The starting design is a helical minibinder of 66 residues, modelled against an acetyltransferase from Lactobacillaceae.

Target: MKLEKMSAADYEKYIVGTIKEYALEKEQAGAWNAKDALQLAEEEYQRLLPFGLETKENYFYTFNNEGKTIGYLWFAKSKSQAEDAFIYDFAIDPEFQNKGFGTQAMGKIFIEAHRLGFKNLSLHVFGSNQRAVHVYHKLGFITTDLTMRREL

Starting design: SFRAEVERLVRLYREARSPEVKRAIARELYKLGGLPFFLYFKRAYGRRPRSIEEYLEALLRYARRQ

Here is the predicted structure of the unmutated complex.
Amino acid sequence: MKLEKMSAADYEKYIVGTIKEYALEKEQAGAWNAKDALQLAEEEYQRLLPFGLETKENYFYTFNNEGKTIGYLWFAKSKSQAEDAFIYDFAIDPEFQNKGFGTQAMGKIFIEAHRLGFKNLSLHVFGSNQRAVHVYHKLGFITTDLTMRREL
Amino acid sequence: SFRAEVERLVRLYREARSPEVKRAIARELYKLGGLPFFLYFKRAYGRRPRSIEEYLEALLRYARRQ
Repeated sequence: MKLEKMSAADYEKYIVGTIKEYALEKEQAGAWNAKDALQLAEEEYQRLLPFGLETKENYFYTFNNEGKTIGYLWFAKSKSQAEDAFIYDFAIDPEFQNKGFGTQAMGKIFIEAHRLGFKNLSLHVFGSNQRAVHVYHKLGFITTDLTMRREL
Repeated sequence: SFRAEVERLVRLYREARSPEVKRAIARELYKLGGLPFFLYFKRAYGRRPRSIEEYLEALLRYARRQ
């Protein structure tokens, strides 16, 4: 598996898909009307990524295995912790899931974030996903926050 | 602040008795959940929210981590 910077074509495909998904959520929730939803989503993406793929402190990659794209990654400099990278979006395509690619991908992310000068990497995982929590602890992540709940 | 506004609207949502008022507050909560939260939810759940209750709980957790 290789981690490669997104080409302009890869980025365009990626970003158009996620803009449409975001617009649909807002429309279905009643927050935005149908005629404006795509434009509003595009405007929010433009504010977050004013220079698209070239936006400072934002990093876009594909995961490639045997010449095939199997997933994607977007991480950025954390706004709240200056030396941290934060993963905005990370996915392995469904047909490649449960084959150990997720763990391999994480190792590639560590190397790249370190190469870029970040001191820490953060992500969010649900405590109910105990296998992922266990894997992340074995990969050297520490838990910073927990939310716990019980029935009365 | 973002956190305070989310906390205020979640409290108002839970306290509201009128379905119309609840729907109005829900729309405001969906407007507050901007693109960074949308991406947070997608990464954490692998899908979109199934209900306003799921959305507001996730948004509250998100806001408290900012």

The binder's third helix makes most of the contacts, reaching from the target's helical Tyr22 and Glu44 across strand residues Trp74 and Tyr88 to the loop bearing His124 and Phe126. Its second and fourth helices touch either flank. All structures and binding effects described here are computed predictions, not measurements.

Each mutant is made from, and compared with, the best design so far, called the incumbent. Substituted residues are the binder's, and the partners they touch are the target's.

## Mutant 1

Problem: Tyr30, in helix 2, rests on Ala29 and hydrogen-bonds through its backbone to Lys26. What does p.Tyr30Phe do?

Solution: Predicted binding is reduced, and the mutant cannot be placed reliably. Only a hydroxyl is removed, and the known contacts do not explain its importance.

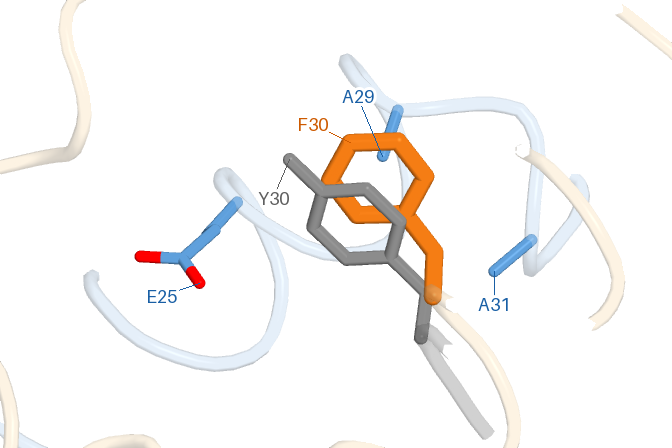
p.Tyr30Phe near Glu25, Ala29 and Ala31, with the old side chain gray, the new orange and target residues blue. In every panel, a dashed line is a polar contact in that particular model; a bond that most other predictions lack is treated as absent in the text.

## Mutant 2

Problem: Leu35, in helix 3, nestles among Tyr22, Glu44, Tyr45 and Leu48, while Glu57, in helix 4, grazes Arg149. How does p.Leu35Arg with p.Glu57Arg fare?

Solution: It is expected to be a weaker binder, with an uncertain pose. Charge in a largely hydrophobic pocket, repulsion from Arg149, or both could be responsible.

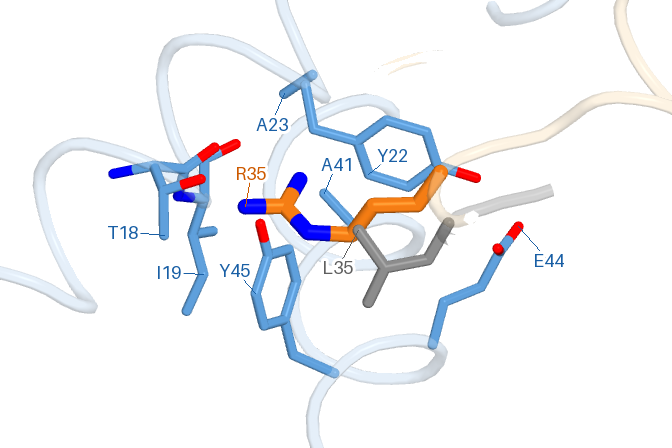
p.Leu35Arg, overlaid on the earlier design's pose, near Tyr22, Glu44 and Tyr45.

## Mutant 3

Problem: Tyr30 lies on Ala29, and Phe38, in helix 3, on Glu21, Tyr22 and Glu25. What follows from p.Tyr30Trp plus p.Phe38Ile?

Solution: The pair is predicted to be harmful, and no dependable arrangement emerges. Isoleucine may cover less surface than a ring, but tryptophan could equally be at fault.

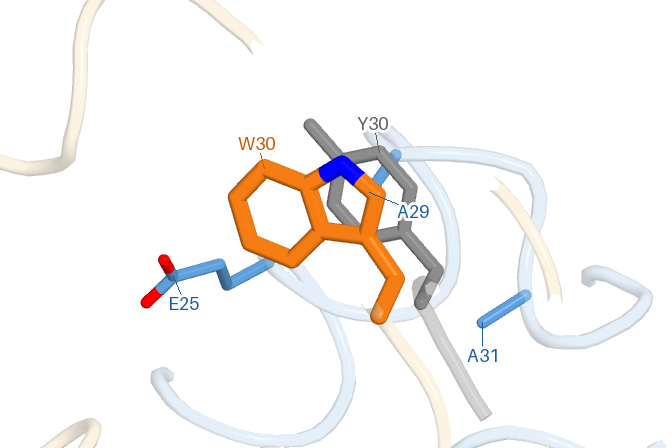
p.Tyr30Trp near Glu25, Ala29 and Ala31.

## Mutant 4

Problem: In helix 2, Arg27 touches Gly30 and Lys31 touches Ala31. What happens with p.Arg27Gln and p.Lys31Glu?

Solution: Predicted binding is reduced and the placement is doubtful. Removing positive charge may be costly opposite a target helix carrying several glutamates.

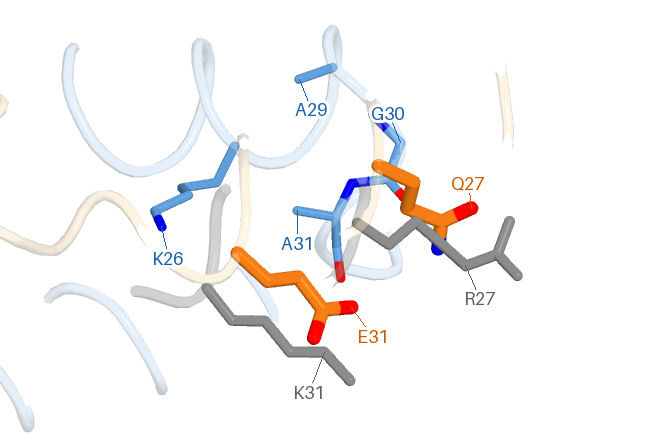
p.Arg27Gln and p.Lys31Glu near Lys26, Gly30 and Ala31.

## Mutant 5

Problem: Loop residue Arg48 leans on Glu25 and hydrogen-bonds to Gln28; Tyr55, in helix 4, brushes Glu25. What do p.Arg48Ile and p.Tyr55Phe do?

Solution: A weaker binder is expected. Both remove polar groups near Glu25, but without a trustworthy pose the cause stays open.

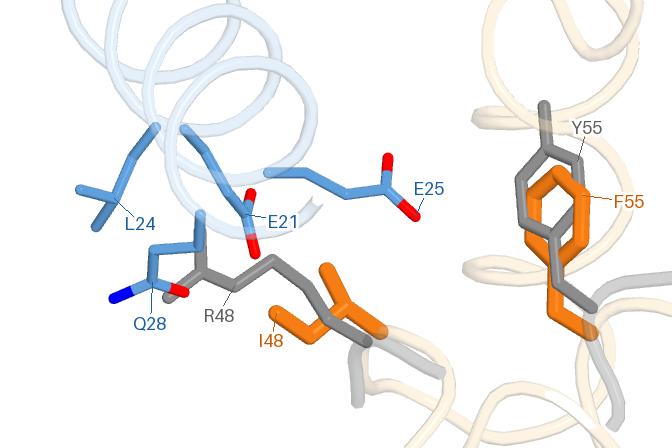
p.Arg48Ile and p.Tyr55Phe near Glu25 and Gln28.

## Mutant 6

Problem: Arg48 contacts Glu25 and Gln28. What is the effect of p.Arg48Asp alone?

Solution: It is predicted to be harmful, leaving the binding geometry unresolved. Aspartate beside Glu25 plausibly brings like charges together.

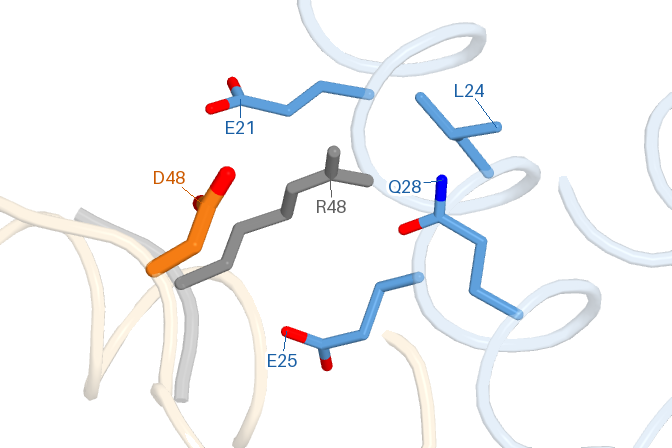
p.Arg48Asp, overlaid on the earlier design's pose, near Glu21, Glu25 and Gln28.

## Mutant 7

Problem: Arg48 meets Glu25 and Gln28, and Arg61, in helix 4, lies against Thr147. How does p.Arg48Pro with p.Arg61Glu fare?

Solution: Predicted binding is improved, and this mutant becomes the incumbent. Pro48 only skims Glu25, while Glu61 rests on Phe126. Proline may stiffen the loop, and glutamate may suit a region containing the target's Arg149; their contributions cannot be separated.

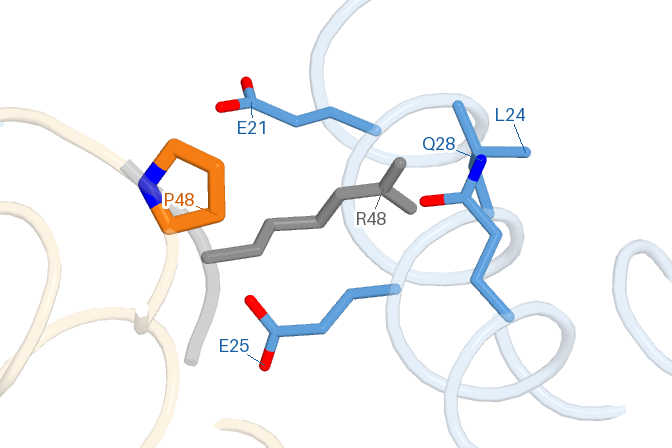
p.Arg48Pro near Glu25 and Gln28.

## Mutant 8

Problem: Tyr30 sits on Ala29, and Tyr40, in helix 3, on His124 and Phe126. What comes of p.Tyr30Arg plus p.Tyr40Phe?

Solution: A much weaker binder is expected, with no credible docking. A third replacement of Tyr30 accompanies a loss, suggesting tyrosine fits particularly well, though Phe40 may contribute.

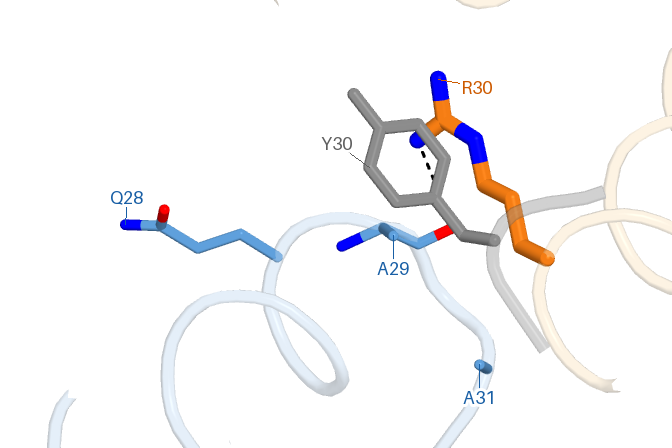
p.Tyr30Arg near Gln28, Ala29 and Ala31.

## Mutant 9

Problem: Lys31 touches Ala31, and Glu61 touches Phe126. What do p.Lys31Leu and p.Glu61Asp do?

Solution: Together they are predicted to be harmful, and the pose is unreliable. Lysine's charge or glutamate's longer reach may be missed.

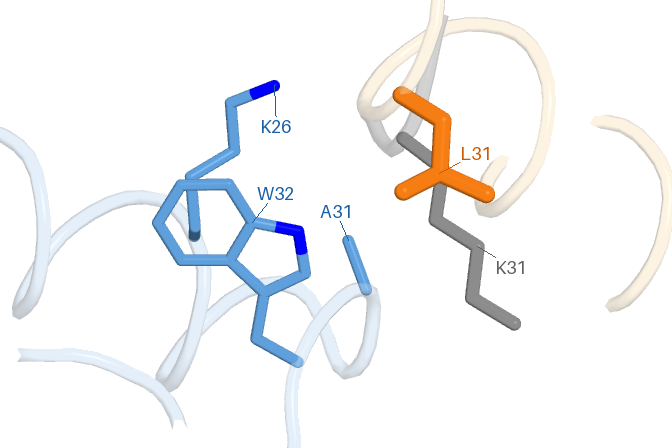
p.Lys31Leu near Lys26, Ala31 and Trp32.

## Mutant 10

Problem: Loop residue Gly34 lightly contacts Tyr22, Lys26 and Glu44, and Glu57 forms a salt bridge with Arg149. What about p.Gly34Arg with p.Glu57Lys?

Solution: Predicted binding is reduced, with the mutant's position left uncertain. Arginine may crowd a tight turn, while lysine would replace attraction to Arg149 with repulsion.

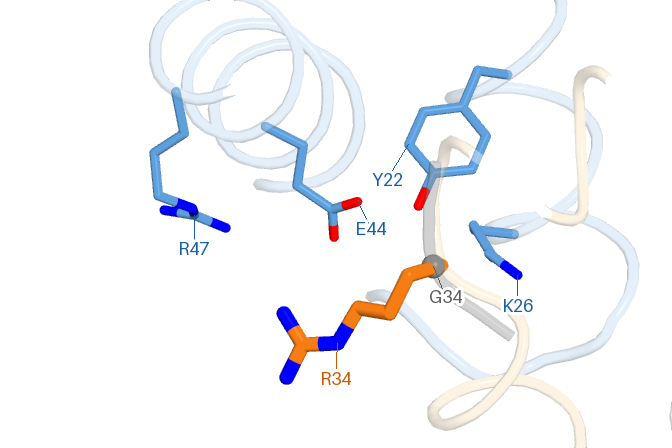
p.Gly34Arg near Tyr22, Lys26, Glu44 and Arg47.

## Mutant 11

Problem: Phe38 covers Glu21, Tyr22 and Glu25, and its neighbour Leu39 lies on Trp74 and Tyr88. How does p.Phe38Tyr with p.Leu39Gln fare?

Solution: It is expected to be a far weaker binder, and no convincing complex results. Polar glutamine against two aromatic rings is the likelier problem, though it is not tested alone.

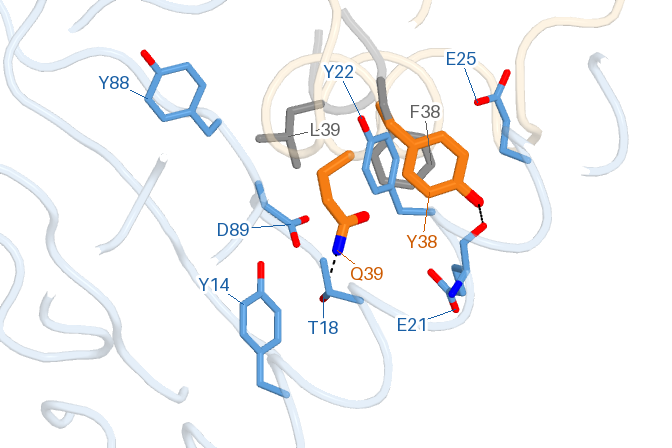
p.Phe38Tyr and p.Leu39Gln near Glu21, Tyr22 and Tyr88.

## Mutant 12

Problem: Arg43, in helix 3, presses on Phe86, Ile87 and Leu123 and hydrogen-bonds to the backbones of Ile87 and Tyr88. What does p.Arg43Met do?

Solution: Predicted binding is greatly improved, giving a new incumbent. Met43 fits against Ile87, Asp89, Phe90 and Leu123. The binder's Lys31 gains a backbone hydrogen bond to Lys26, and its Ala44 now touches His124. This mostly hydrophobic pocket probably prefers a flexible nonpolar chain to a buried charge, even at the cost of hydrogen bonds.

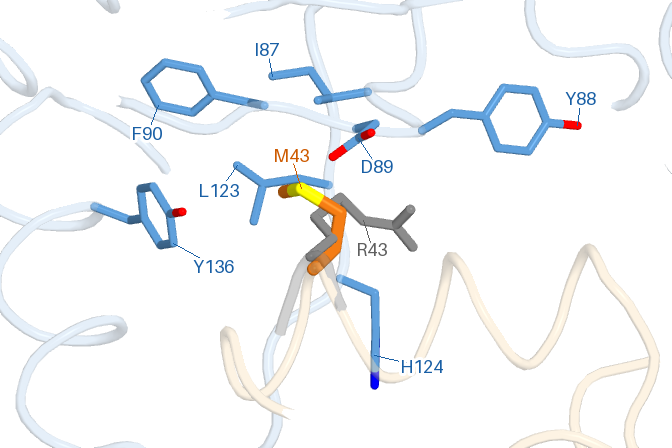
p.Arg43Met near Ile87, Phe90 and Leu123.

## Mutant 13

Problem: Lys42, in helix 3, forms salt bridges with Glu21 and Asp89, and Met43 occupies the pocket by Ile87. What follows from p.Lys42Asn and p.Met43Asn?

Solution: The pair is predicted to be very harmful. Asn42 scarcely reaches either acid, and Asn43 bonds to the Ile87 backbone and touches Tyr88. Lost salt bridges and lost hydrophobic packing probably both count.

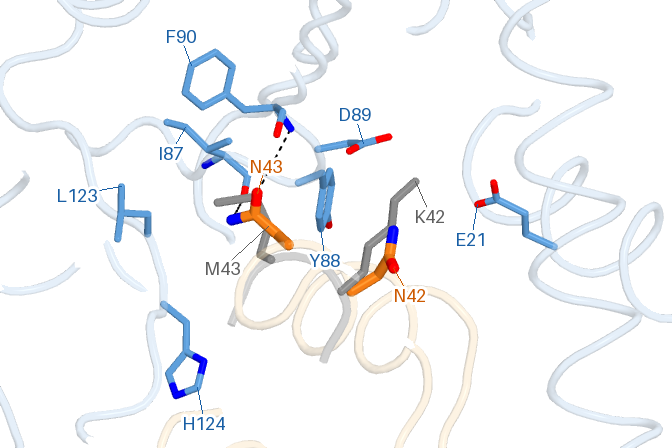
p.Met43Asn and p.Lys42Asn near Glu21, Ile87 and Asp89.

## Mutant 14

Problem: Tyr30 contacts Ala29 and, through its backbone, Lys26. What is the effect of p.Tyr30Glu?

Solution: Predicted binding is sharply reduced. Glu30 keeps both contacts, but the binder loses the bond from Lys31 to Lys26 and a contact from Glu61 to Thr147. Since phenylalanine also falls short, tyrosine's ring and hydroxyl together may help seat the binder.

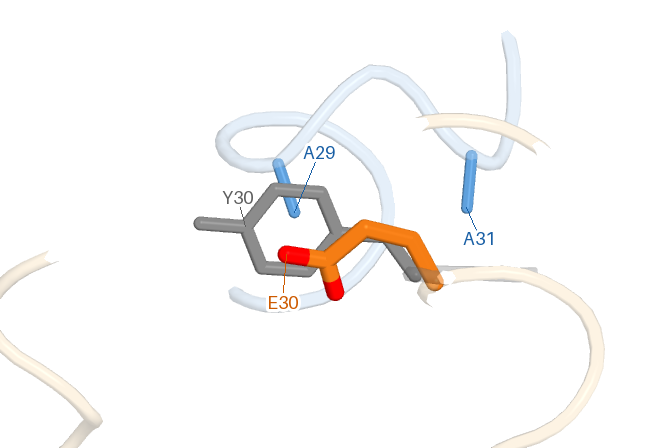
p.Tyr30Glu near Ala29 and Ala31.

## Mutant 15

Problem: Phe38 lies on Glu21, Tyr22 and Glu25; Tyr45, in helix 3, touches Phe126 and hydrogen-bonds to Ser128. What do p.Phe38Tyr and p.Tyr45Met do?

Solution: A stronger binder is expected, and it takes over as incumbent. Tyr38 adds a hydrogen bond to Glu21. Met45 stays on Phe126 and bonds through its backbone to Asn129. The binder's Ala44 gains a backbone-to-backbone bond with Phe126, though its Lys31 loses the bond to Lys26. Either substitution could supply the gain, which further implicates Gln39 in mutant 11.

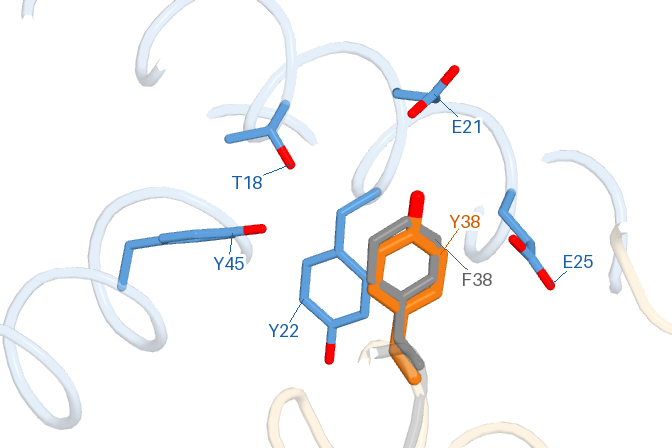
p.Phe38Tyr near Glu21, Tyr22 and Glu25.

## Mutant 16

Problem: Loop residue Gly33 hydrogen-bonds through its backbone to Lys26. What happens with p.Gly33Leu?

Solution: It is predicted to be severely harmful. That bond survives, but the binder's Ala44 loses a backbone bond to Asn129. Glycine may permit a turn that leucine strains, shifting helix 3.

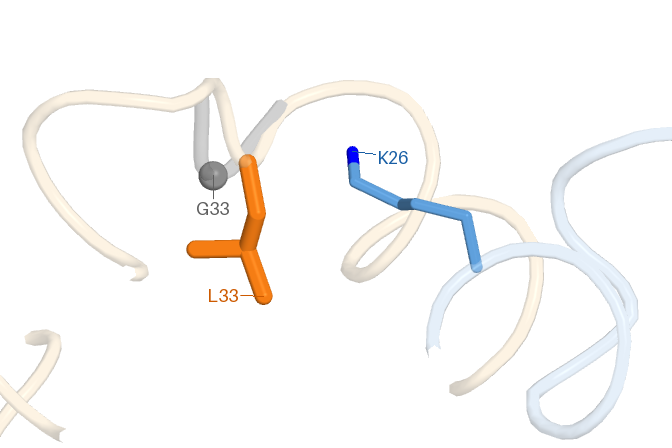
p.Gly33Leu near Lys26.

## Mutant 17

Problem: Leu60, in helix 4, has no steady contact with the target. What does p.Leu60Arg do?

Solution: Predicted binding is essentially unchanged, so the incumbent stays. Arg60 finds no lasting partner either, which probably explains the indifference.

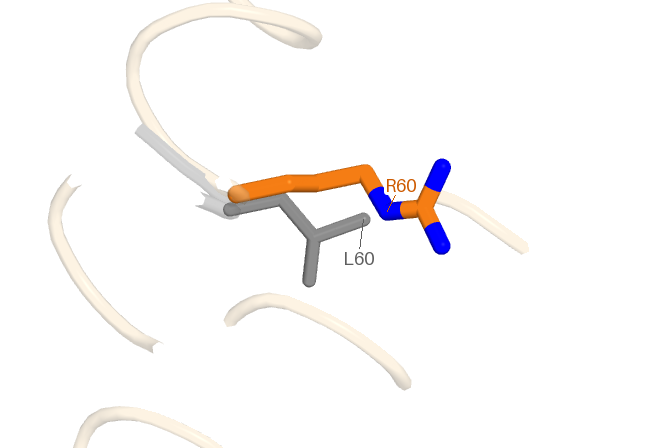
p.Leu60Arg, with no target residue close enough to draw.

## Mutant 18

Problem: Lys31 rests on Ala31, and Glu61 on Thr147. How does p.Lys31Ala with p.Glu61Arg fare?

Solution: It is expected to be a weaker binder. The new alanine hardly touches the target's Lys26 and Ala31, and Arg61 makes no steady contact. The binder also loses Ala44's bond to Asn129 and Arg65's salt bridge with Asp145. Both flanks appear to loosen.

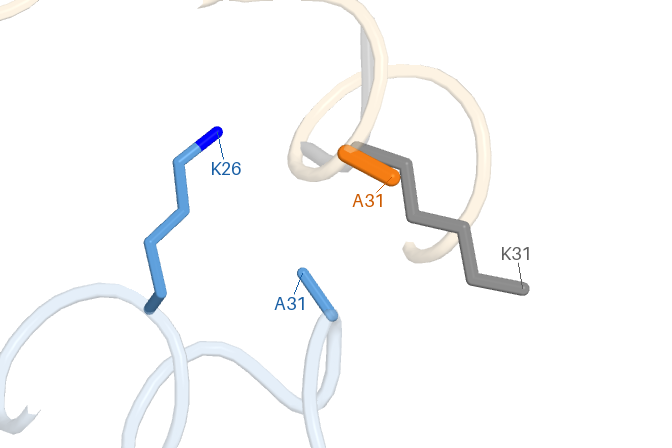
p.Lys31Ala near the target's Lys26 and Ala31.

## Mutant 19

Problem: Tyr38 hydrogen-bonds to Glu21 and lies on Tyr22 and Glu25, while Glu61 touches Thr147. What comes of p.Tyr38Trp plus p.Glu61Leu?

Solution: The pair is predicted to be helpful and is kept. Trp38 spans Tyr22, Glu25 and Lys26 and hydrogen-bonds to Glu25; Leu61 stays on Thr147. The binder's Lys42 trades its salt bridge with Asp89 for one with Glu25. Broader ring coverage may explain the gain, but leucine could share the credit.

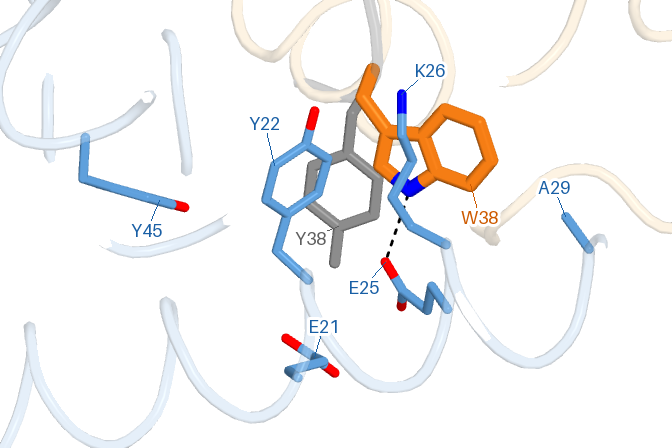
p.Tyr38Trp near Tyr22, Glu25 and Lys26.

## What the predictions favor

Mutant 19 is the best design overall. It has a confidently modelled interface and is expected to be a far stronger binder than the start, from which it differs by p.Phe38Trp, p.Arg43Met, p.Tyr45Met, p.Arg48Pro and p.Arg61Leu.

Final design: SFRAEVERLVRLYREARSPEVKRAIARELYKLGGLPFWLYFKMAMGRPPRSIEEYLEALLLYARRQ

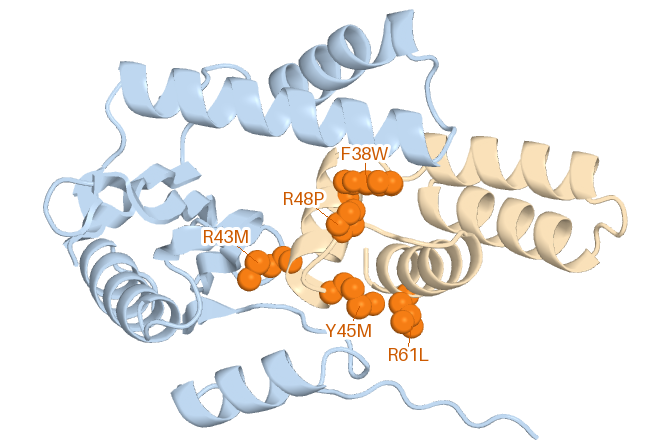
The final complex, with the target pale blue, the binder pale orange and side chains that differ from the start as orange spheres.

Binder helix 3 carries the interface. The predictions favor nonpolar side chains at 35, by the target's Tyr22 and Tyr45; at 39, on Trp74 and Tyr88; and most clearly at 43, where methionine meets Ile87. Position 38 suits a large aromatic that can donate a hydrogen bond, and 42 a lysine reaching the target's glutamates. The binder's Tyr40, Ala44 and Met45 line the Phe126 loop.

On the flanks, the predictions favor keeping the binder's Tyr30, Lys31 and Gly33, along with Glu57 opposite the target's Arg149. Pro48 and Leu61 fit, though each arrives only in combination. Things to avoid include polar or charged groups in the hydrophobic pockets, bulk at the binder's loop glycines, an acid at 48 and a positive charge at 57.